The target was the bacterial enamine deaminase RidA.

Target sequence: MSIKNINPAELYDGAPSGMSHAKIDTGLGLVFVSGQVDWSPDYEIKNTGIEAQTEGASRNLLKVLEAANSSAENILQLRVYVRGEVAEHIEKLVPIIVRHLGISRPALTGIGVASLATPDTLIEIEAVAKVY

Starting minibinder: MSDDFTPEERAIAANVRAGLGRAEASLAELLRRNPAAADEGEPFPFTFPVKDPETGEEFPLTLEYPPHSIREFAERLRRAQ

In silico complex, binder last:
């Protein structure tokens, strides 16, 4: 059994902060994806609105899954962290997230939090998925 | 934003809103039956199904909040429209 670190080149490098974008446990056949945010490789938020950030975070999540030899169809659980009142946003966010999932319908948890890594980061999406 | 949703996406949004409404109603009933619980300081995660209008399949949506009383949680759901 082995543990593998996943760090797609087109995303920001987590190593200076002591993290990987995902880790695979090949014995379990699972990938654990660190919370994805709508950041450029230079750690800057790309979009100002939560809906656009949800699009960007979802795209980054799919990039990490692809690098892990996984896909949206393999997602078992999503956790969506919203800065502020999750119930005020979740109605609009779920359709956006589902847009990126194709036919996949994972267990989805929406969580309201006081803050994320920066004040302008409004959403973060983490996942647990199977690997091929 | 939401103005650009497809009919399927609008239906998903509507199903989420309906689930929030059902969750609010359940909390209101809980508070009527157990008023002493209203001021307890732990949030409830609550889960409701959201139906995919195209396939008829449902997926669970769970909402979790920071520590709040049950009364405050119900108020937040009501305000969320």
């Amino acid at each position: 059994m082995s543990i593998k670190n996943i760090n797609p080149a087109e995303l920001y490098d987590g190593a200076p902060s002591g993290m990987s974008h995902a880790k695979i446990d090949t014995g379990l056949g699972l990938v654990f994806v660190s919370g994805q945010v709508d950041w450029s490789p230079d750690y800057e938020i790309k979009n100002t609105g939560i809906e656009a950030q949800t699009e960007g975070a979802s795209r980054n999540l799919l990039k990490v899954l692809e690098a892990a030899n996984s896909s949206a169809e393999n997602i078992l659980q999503l956790r969506v962290y919203v800065r502020g009142e999750v119930a005020e946003h979740i109605e609009k966010l779920v359709p956006i997230i589902v847009r990126h999932l194709g036919i996949s319908r994972p267990a989805l948890t929406g969580i309201g939090v006081a803050s994320l890594a920066t004040p302008d980061t409004l959403i973060e999406i983490e996942a647990v998925a199977k690997v091929y | 934003m939401s103005d650009d949703f497809t009919p399927e996406e609008r239906a998903i949004a509507a199903n989420v809103r309906a689930g929030l409404g059902r969750a609010e109603a359940s909390l209101a009933e809980l508070l009527r039956r157990n008023p002493a619980a209203a001021d307890e300081g732990e949030p409830f995660p609550f889960t409701f199904p959201v139906k995919d209008p195209e396939t008829g399949e449902e997926f669970p949506l769970t909402l979790e909040y920071p520590p709040h009383s049950i009364r405050e949680f119900a108020e937040r759901l009501r305000r969320a429209q």

All structures and outcomes here are computed predictions, and none was checked by experiment.

## Trial 1

Glu9Phe/Glu64Asn ranked worse than the start, which remained the working design. Binder Glu9, in helix 1, had rested on target Pro95 and formed a salt bridge with Arg99. Binder Glu64, in strand 2, had touched target Thr109 and Ile111 and paired its backbone with Gly110 and Gly112. The variant could not be placed reliably on the target, so its contacts offered no explanation.

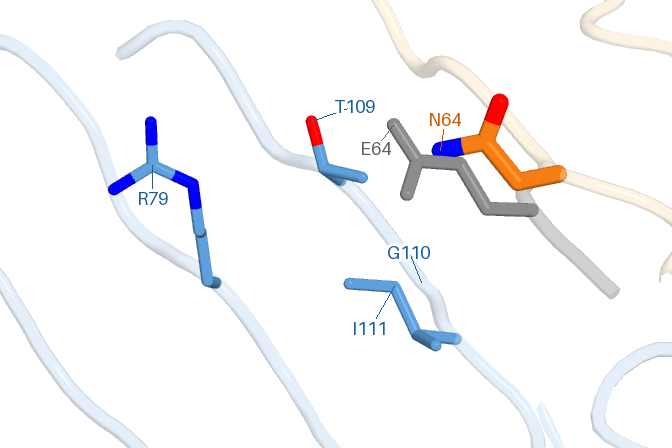
Glu64Asn near target Arg79, Thr109, Gly110 and Ile111, with the old side chain gray, the new one orange and target residues blue. Throughout, dashed lines are the polar contacts of just the one model drawn; the text follows the consensus of the predictions, so the two can differ.

## Trial 2

Leu20Ile ranked far better and became the working design. In binder helix 1, leucine had touched only target Ile90, whereas isoleucine reached Ala87 too. Moving the branch closer to the backbone probably suited this nonpolar patch of the target helix. Elsewhere, binder Ser69 gained a hydrogen bond to target Glu85, while binder Leu61 and Leu63 lost some hydrophobic contacts, so the benefit may not have been purely local.

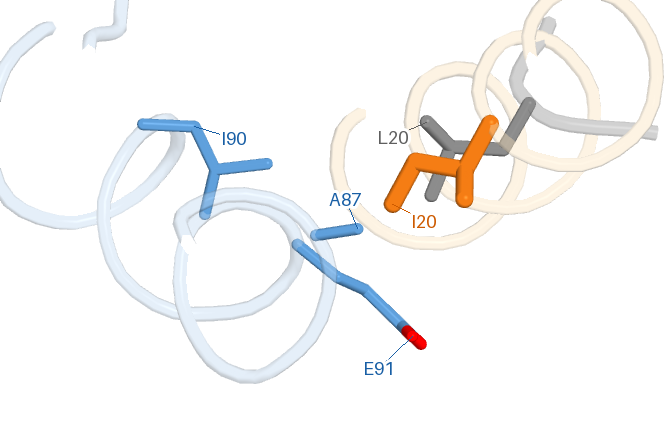
Leu20Ile beside target Ala87, Ile90 and Glu91.

## Trial 3

With Phe59Met the design ranked better, and the replacement was kept. The phenylalanine in binder strand 2 had lain against target Val94 and Arg105. Methionine gave up Val94, retained Arg105 and added Val98, Pro106 and Leu108, suggesting that a flexible nonpolar chain followed this surface better than a rigid ring. Binder Glu57 also came to rest on target Arg105.

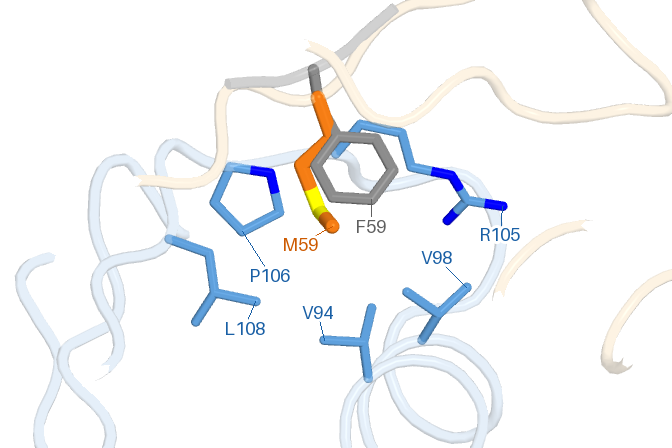
Phe59Met among target Val94, Val98, Arg105, Pro106 and Leu108.

## Trial 4

Ala37Ser/Ala74Leu ranked far worse and was dropped. Neither position, in binder helices 2 and 3, made lasting contact with the target before or after. Other contacts shifted, including loss of the bond from binder Ser69 to target Glu85. The binder's own packing may have been disturbed, but the contacts did not establish a cause.

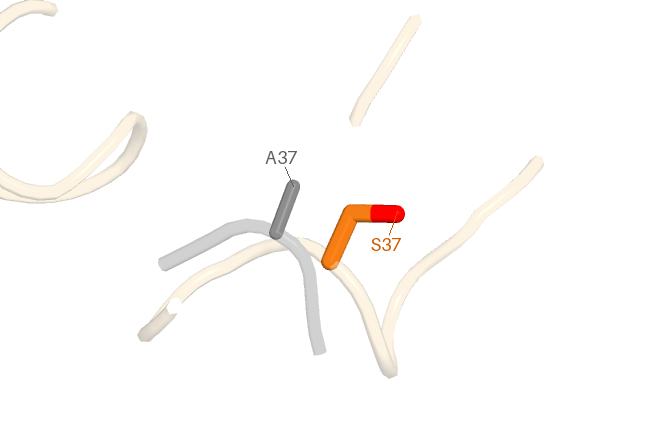
Ala37Ser, with the old binder overlaid on the new pose and no target residue near enough to draw.

## Trial 5

His68Trp/Glu72Arg ranked better, and both replacements in binder helix 3 were carried forward. Histidine had only grazed target Glu85, while the larger tryptophan covered Gly84, Glu85 and Gly112. Binder Glu72 had lacked a steady partner, but arginine formed a salt bridge with target Glu85. A broad ring over glycine backbone and a complementary charge could each have helped, though this trial did not separate them.

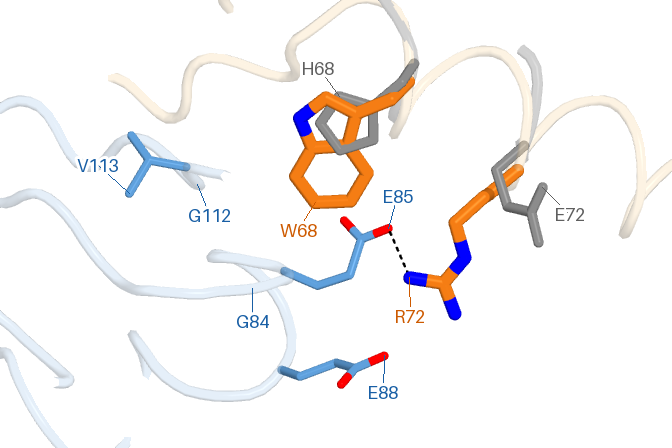
His68Trp/Glu72Arg with target Gly84, Glu85, Glu88, Gly112 and Val113.

## Trial 6

Phe5Val/Trp68Phe ranked far worse than the working design. Phe5, in the binder's N-terminal loop, had sat against target Lys92, Pro95 and Ile96, and valine held none of them. Phenylalanine at binder position 68 merely skimmed the area tryptophan had covered, and binder Met1 lost contacts too. Smaller side chains seemed to leave both patches poorly covered.

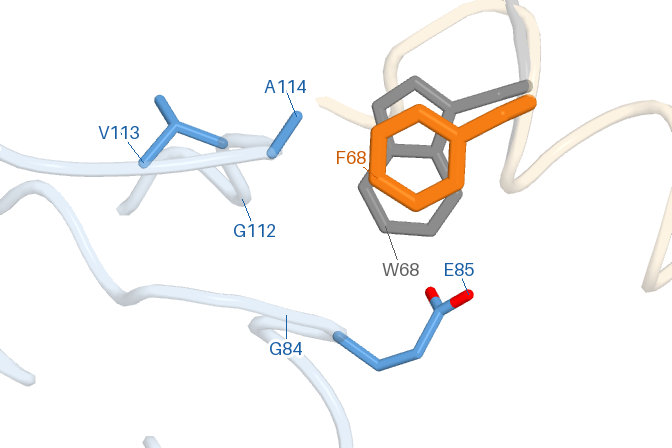
Trp68Phe near target Gly84, Glu85, Gly112, Val113 and Ala114.

## Trial 7

The pair Arg17Asn/Thr62Leu ranked worse. In binder helix 1, asparagine still touched target Glu91 but lacked arginine's salt bridge. In strand 2, leucine preserved threonine's backbone bonds to target Leu108 and Gly110 and its contact with Thr109. Asparagine is a poor helix former and leucine favors strands less than threonine, so either could have cost local stability.

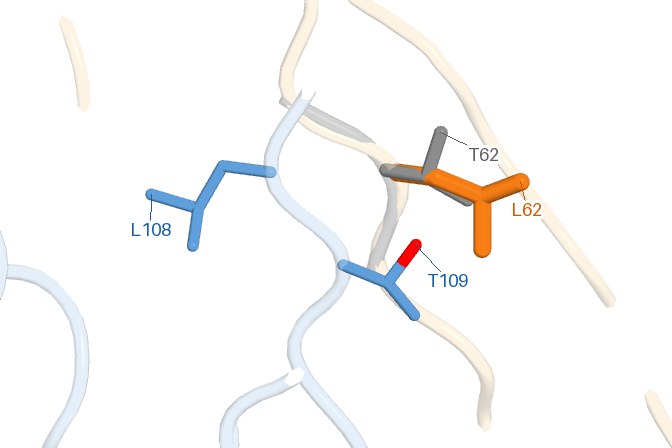
Thr62Leu alongside target Leu108 and Thr109.

## Trial 8

Leu63Ala/Arg72Asp ranked worse and was set aside. Leu63 in binder strand 2 had leaned on target Ile90, whereas alanine only brushed Gly110. At binder position 72, aspartate put a negative charge beside target Glu85 in place of a salt bridge. Lost hydrophobic packing and charge repulsion were both plausible causes.

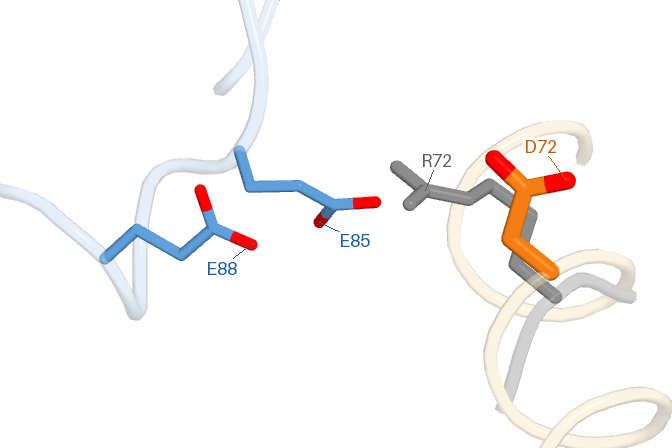
Arg72Asp near target Glu85 and Glu88.

## Trial 9

On its own, Phe5Leu ranked worse. Leucine made only glancing contact with target Pro95 and Arg99, where the ring had engaged Lys92, Pro95 and Ile96. Binder Met1 lost some packing, and binder Ser2 lost its backbone hydrogen bond to target Glu51. Consistent with the earlier valine variant, the aromatic ring appeared to anchor the N-terminal loop.

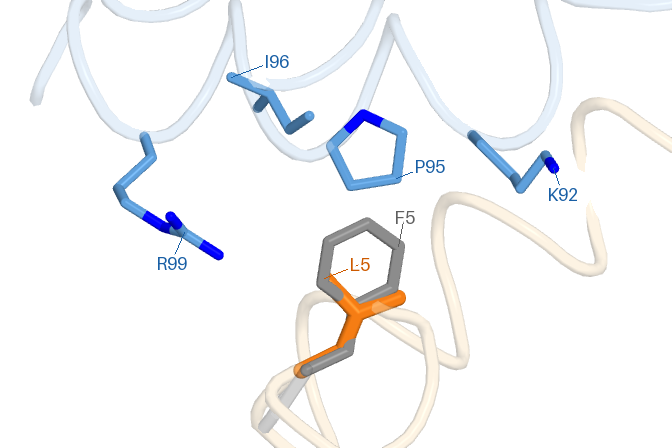
Phe5Leu with target Lys92, Pro95, Ile96 and Arg99.

## Trial 10

Glu57Arg/Ser69Met gave a design that ranked worse. In binder strand 2, arginine added contact with target Ile103 but stayed against Arg105, now a like charge. In helix 3, methionine traded serine's hydrogen bond to target Glu85 for packing against Glu85 and Val86. Binder Arg72 lost its packing on that glutamate, while binder Arg76 gained a salt bridge to it. Either replacement could have been responsible.

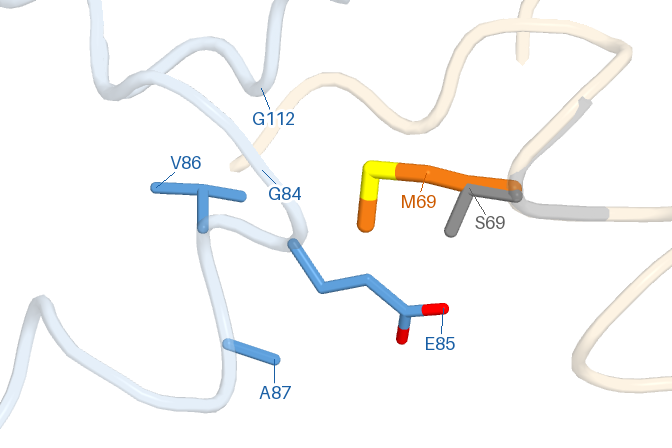
Ser69Met among target Gly84, Glu85, Val86, Ala87 and Gly112.

## Trial 11

Gly21Ala/Lys51Arg ranked about the same, so the working design stayed as it was. These positions, in binder helix 1 and strand 1, had no persistent target contact in either version. Mild replacements away from the interface apparently mattered little here.

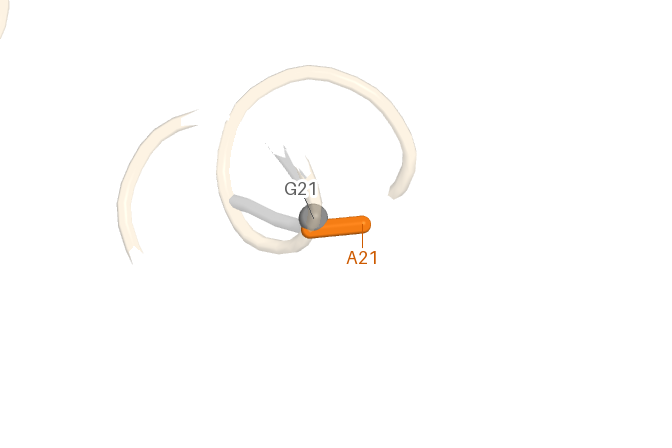
Gly21Ala, with no target residue close enough to show.

## Trial 12

With Asp52Lys/Thr62Lys, the design ranked far worse. Asp52 in binder strand 1 had formed a salt bridge with target Arg105, which the like-charged lysine scarcely touched. Binder Lys62 kept the backbone bonds to target Leu108 and Gly110 and the contact with Thr109. The charge reversal was the more visible suspect, although losing a strand-favoring threonine may have contributed.

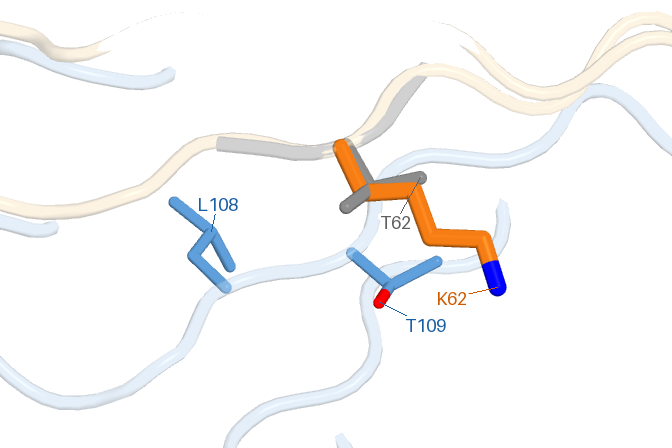
Thr62Lys beside target Leu108 and Thr109.

## Trial 13

Glu9Tyr/Ser69Asn ranked far worse. Tyrosine lay against target Val98 and Arg99, without glutamate's salt bridge or its Pro95 contact, and binder Ile12 also left target Pro95. Asparagine touched target Glu85 but did not reproduce serine's hydrogen bond. A bulky ring unsettling helix 1, the missing hydrogen bond, or both might have explained the drop.

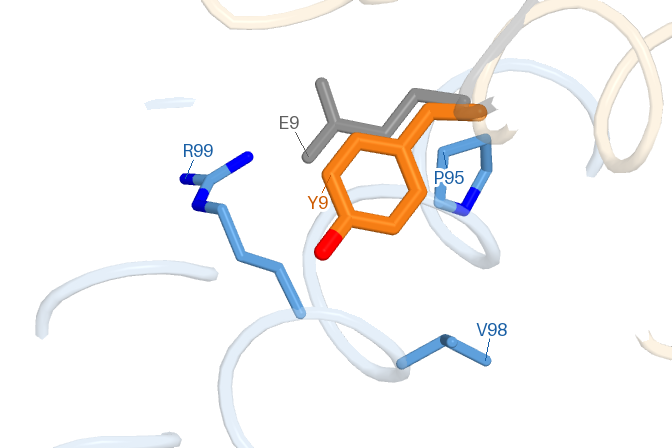
Glu9Tyr near target Pro95, Val98 and Arg99.

## Trial 14

The variant Val16Ile/Met59Gln ranked far worse. In binder helix 1, isoleucine kept valine's contacts with target Ile90, Glu91 and Val94, but binder Ala13 and Ile20 lost theirs with Glu91 and Ile90, respectively, hinting at crowding. Glutamine hydrogen-bonded to the backbone of target Pro106 but gave up methionine's packing against Val98, Pro106 and Leu108. A polar amide may have been a poor match for that mostly nonpolar site.

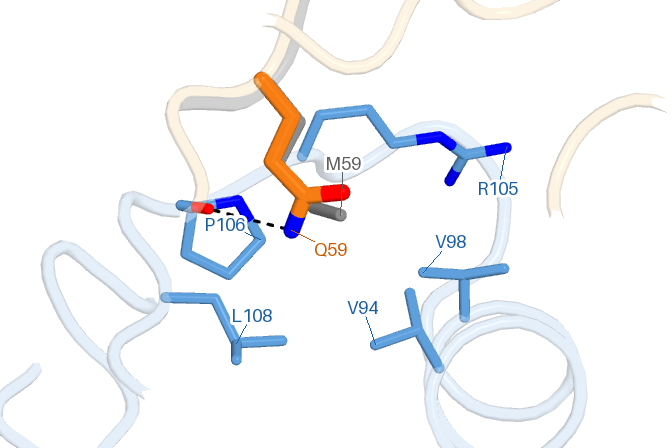
Met59Gln among target Val94, Val98, Arg105, Pro106 and Leu108.

## Trial 15

Glu9Gln/Ile12Thr ranked about level with the working design and was not adopted. Both binder positions still touched target Pro95, but glutamine lost the salt bridge to Arg99 and threonine lost the contact with Val98. Those interactions therefore looked dispensable, and the missing salt bridge alone seemed unlikely to explain the earlier position 9 results.

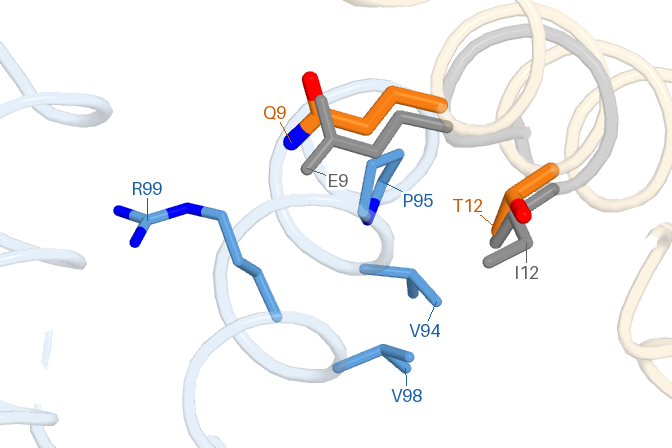
Glu9Gln/Ile12Thr with target Val94, Pro95, Val98 and Arg99.

## Trial 16

Ser2Ala/Ser69Tyr ranked far worse. In the binder's N-terminal loop, alanine kept the backbone bond to target Glu51 and the contact with Lys92, but lost the side-chain bond to Glu51. Tyrosine rested on target Glu85 without serine's hydrogen bond, and binder Ile20 and Arg72 lost packing against target Ile90 and Glu85, respectively. Either missing bond, or tyrosine's bulk, could have mattered.

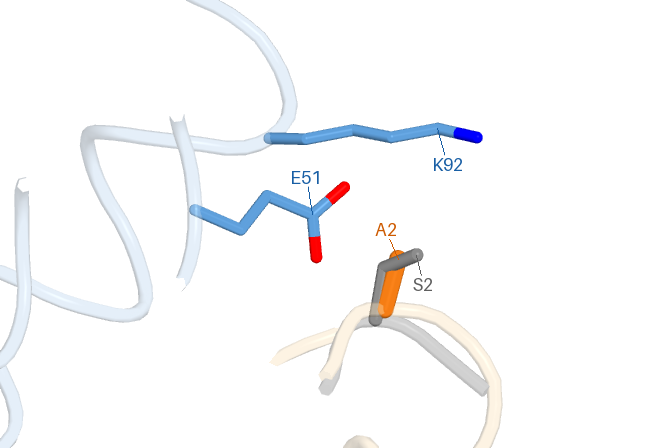
Ser2Ala beside target Glu51 and Lys92.

## Trial 17

Arg17Leu left the ranking essentially unchanged and was not kept. Leucine stayed against target Glu91 without arginine's salt bridge, so a helix-friendly side chain seemed sufficient. By inference, the setback in trial 7 owed more to asparagine itself or to Thr62Leu than to the lost charge.

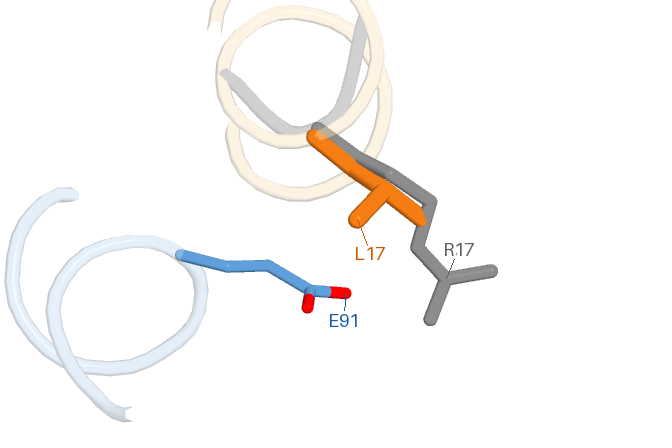
Arg17Leu next to target Glu91.

## The best design and what the predictions favored

The best design came from trial 5, carried Leu20Ile/Phe59Met/His68Trp/Glu72Arg, and ranked far better than the start.

Final sequence: MSDDFTPEERAIAANVRAGIGRAEASLAELLRRNPAAADEGEPFPFTFPVKDPETGEEMPLTLEYPPWSIRRFAERLRRAQ

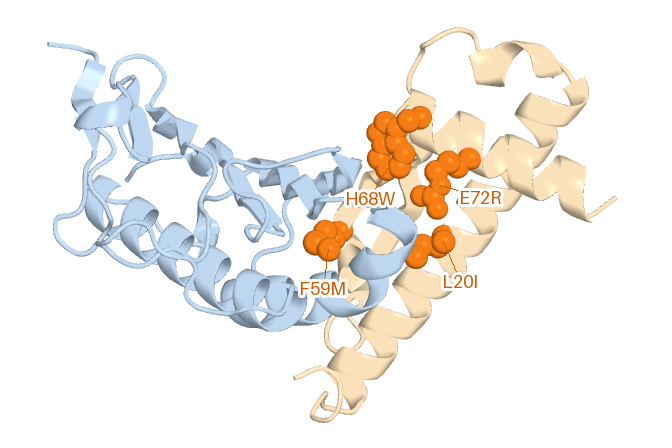
The whole final complex, with the target pale blue, the binder pale orange and side chains that differ from the start as orange spheres.

The predictions favored a binder whose strand 2 paired with target Leu108 and Gly110 through the backbone at positions 60, 62 and 64, flanked by well-fitted nonpolar side chains. Single replacements gave the clearest evidence: a beta-branched isoleucine at binder position 20 against target Ala87 and Ile90, a flexible methionine at 59 between target Val98 and Leu108, and an aromatic ring at 5 against target Lys92, Pro95 and Ile96.

Paired replacements supported the rest less directly. Around target Glu85, the favored binder had a broad ring at 68, a small hydrogen-bonding serine at 69 and a positive charge at 72. It also kept an acid at 52 facing target Arg105, and its own Val16 and Leu63 against target Ile90. The salt bridges from binder positions 9 and 17 appeared optional.

The predictions argued against shrinking the hydrophobic anchors, making position 59 polar, enlarging binder Ser69, or placing like charges beside target Glu85 or Arg105. Even positions outside the interface were not always safe to change.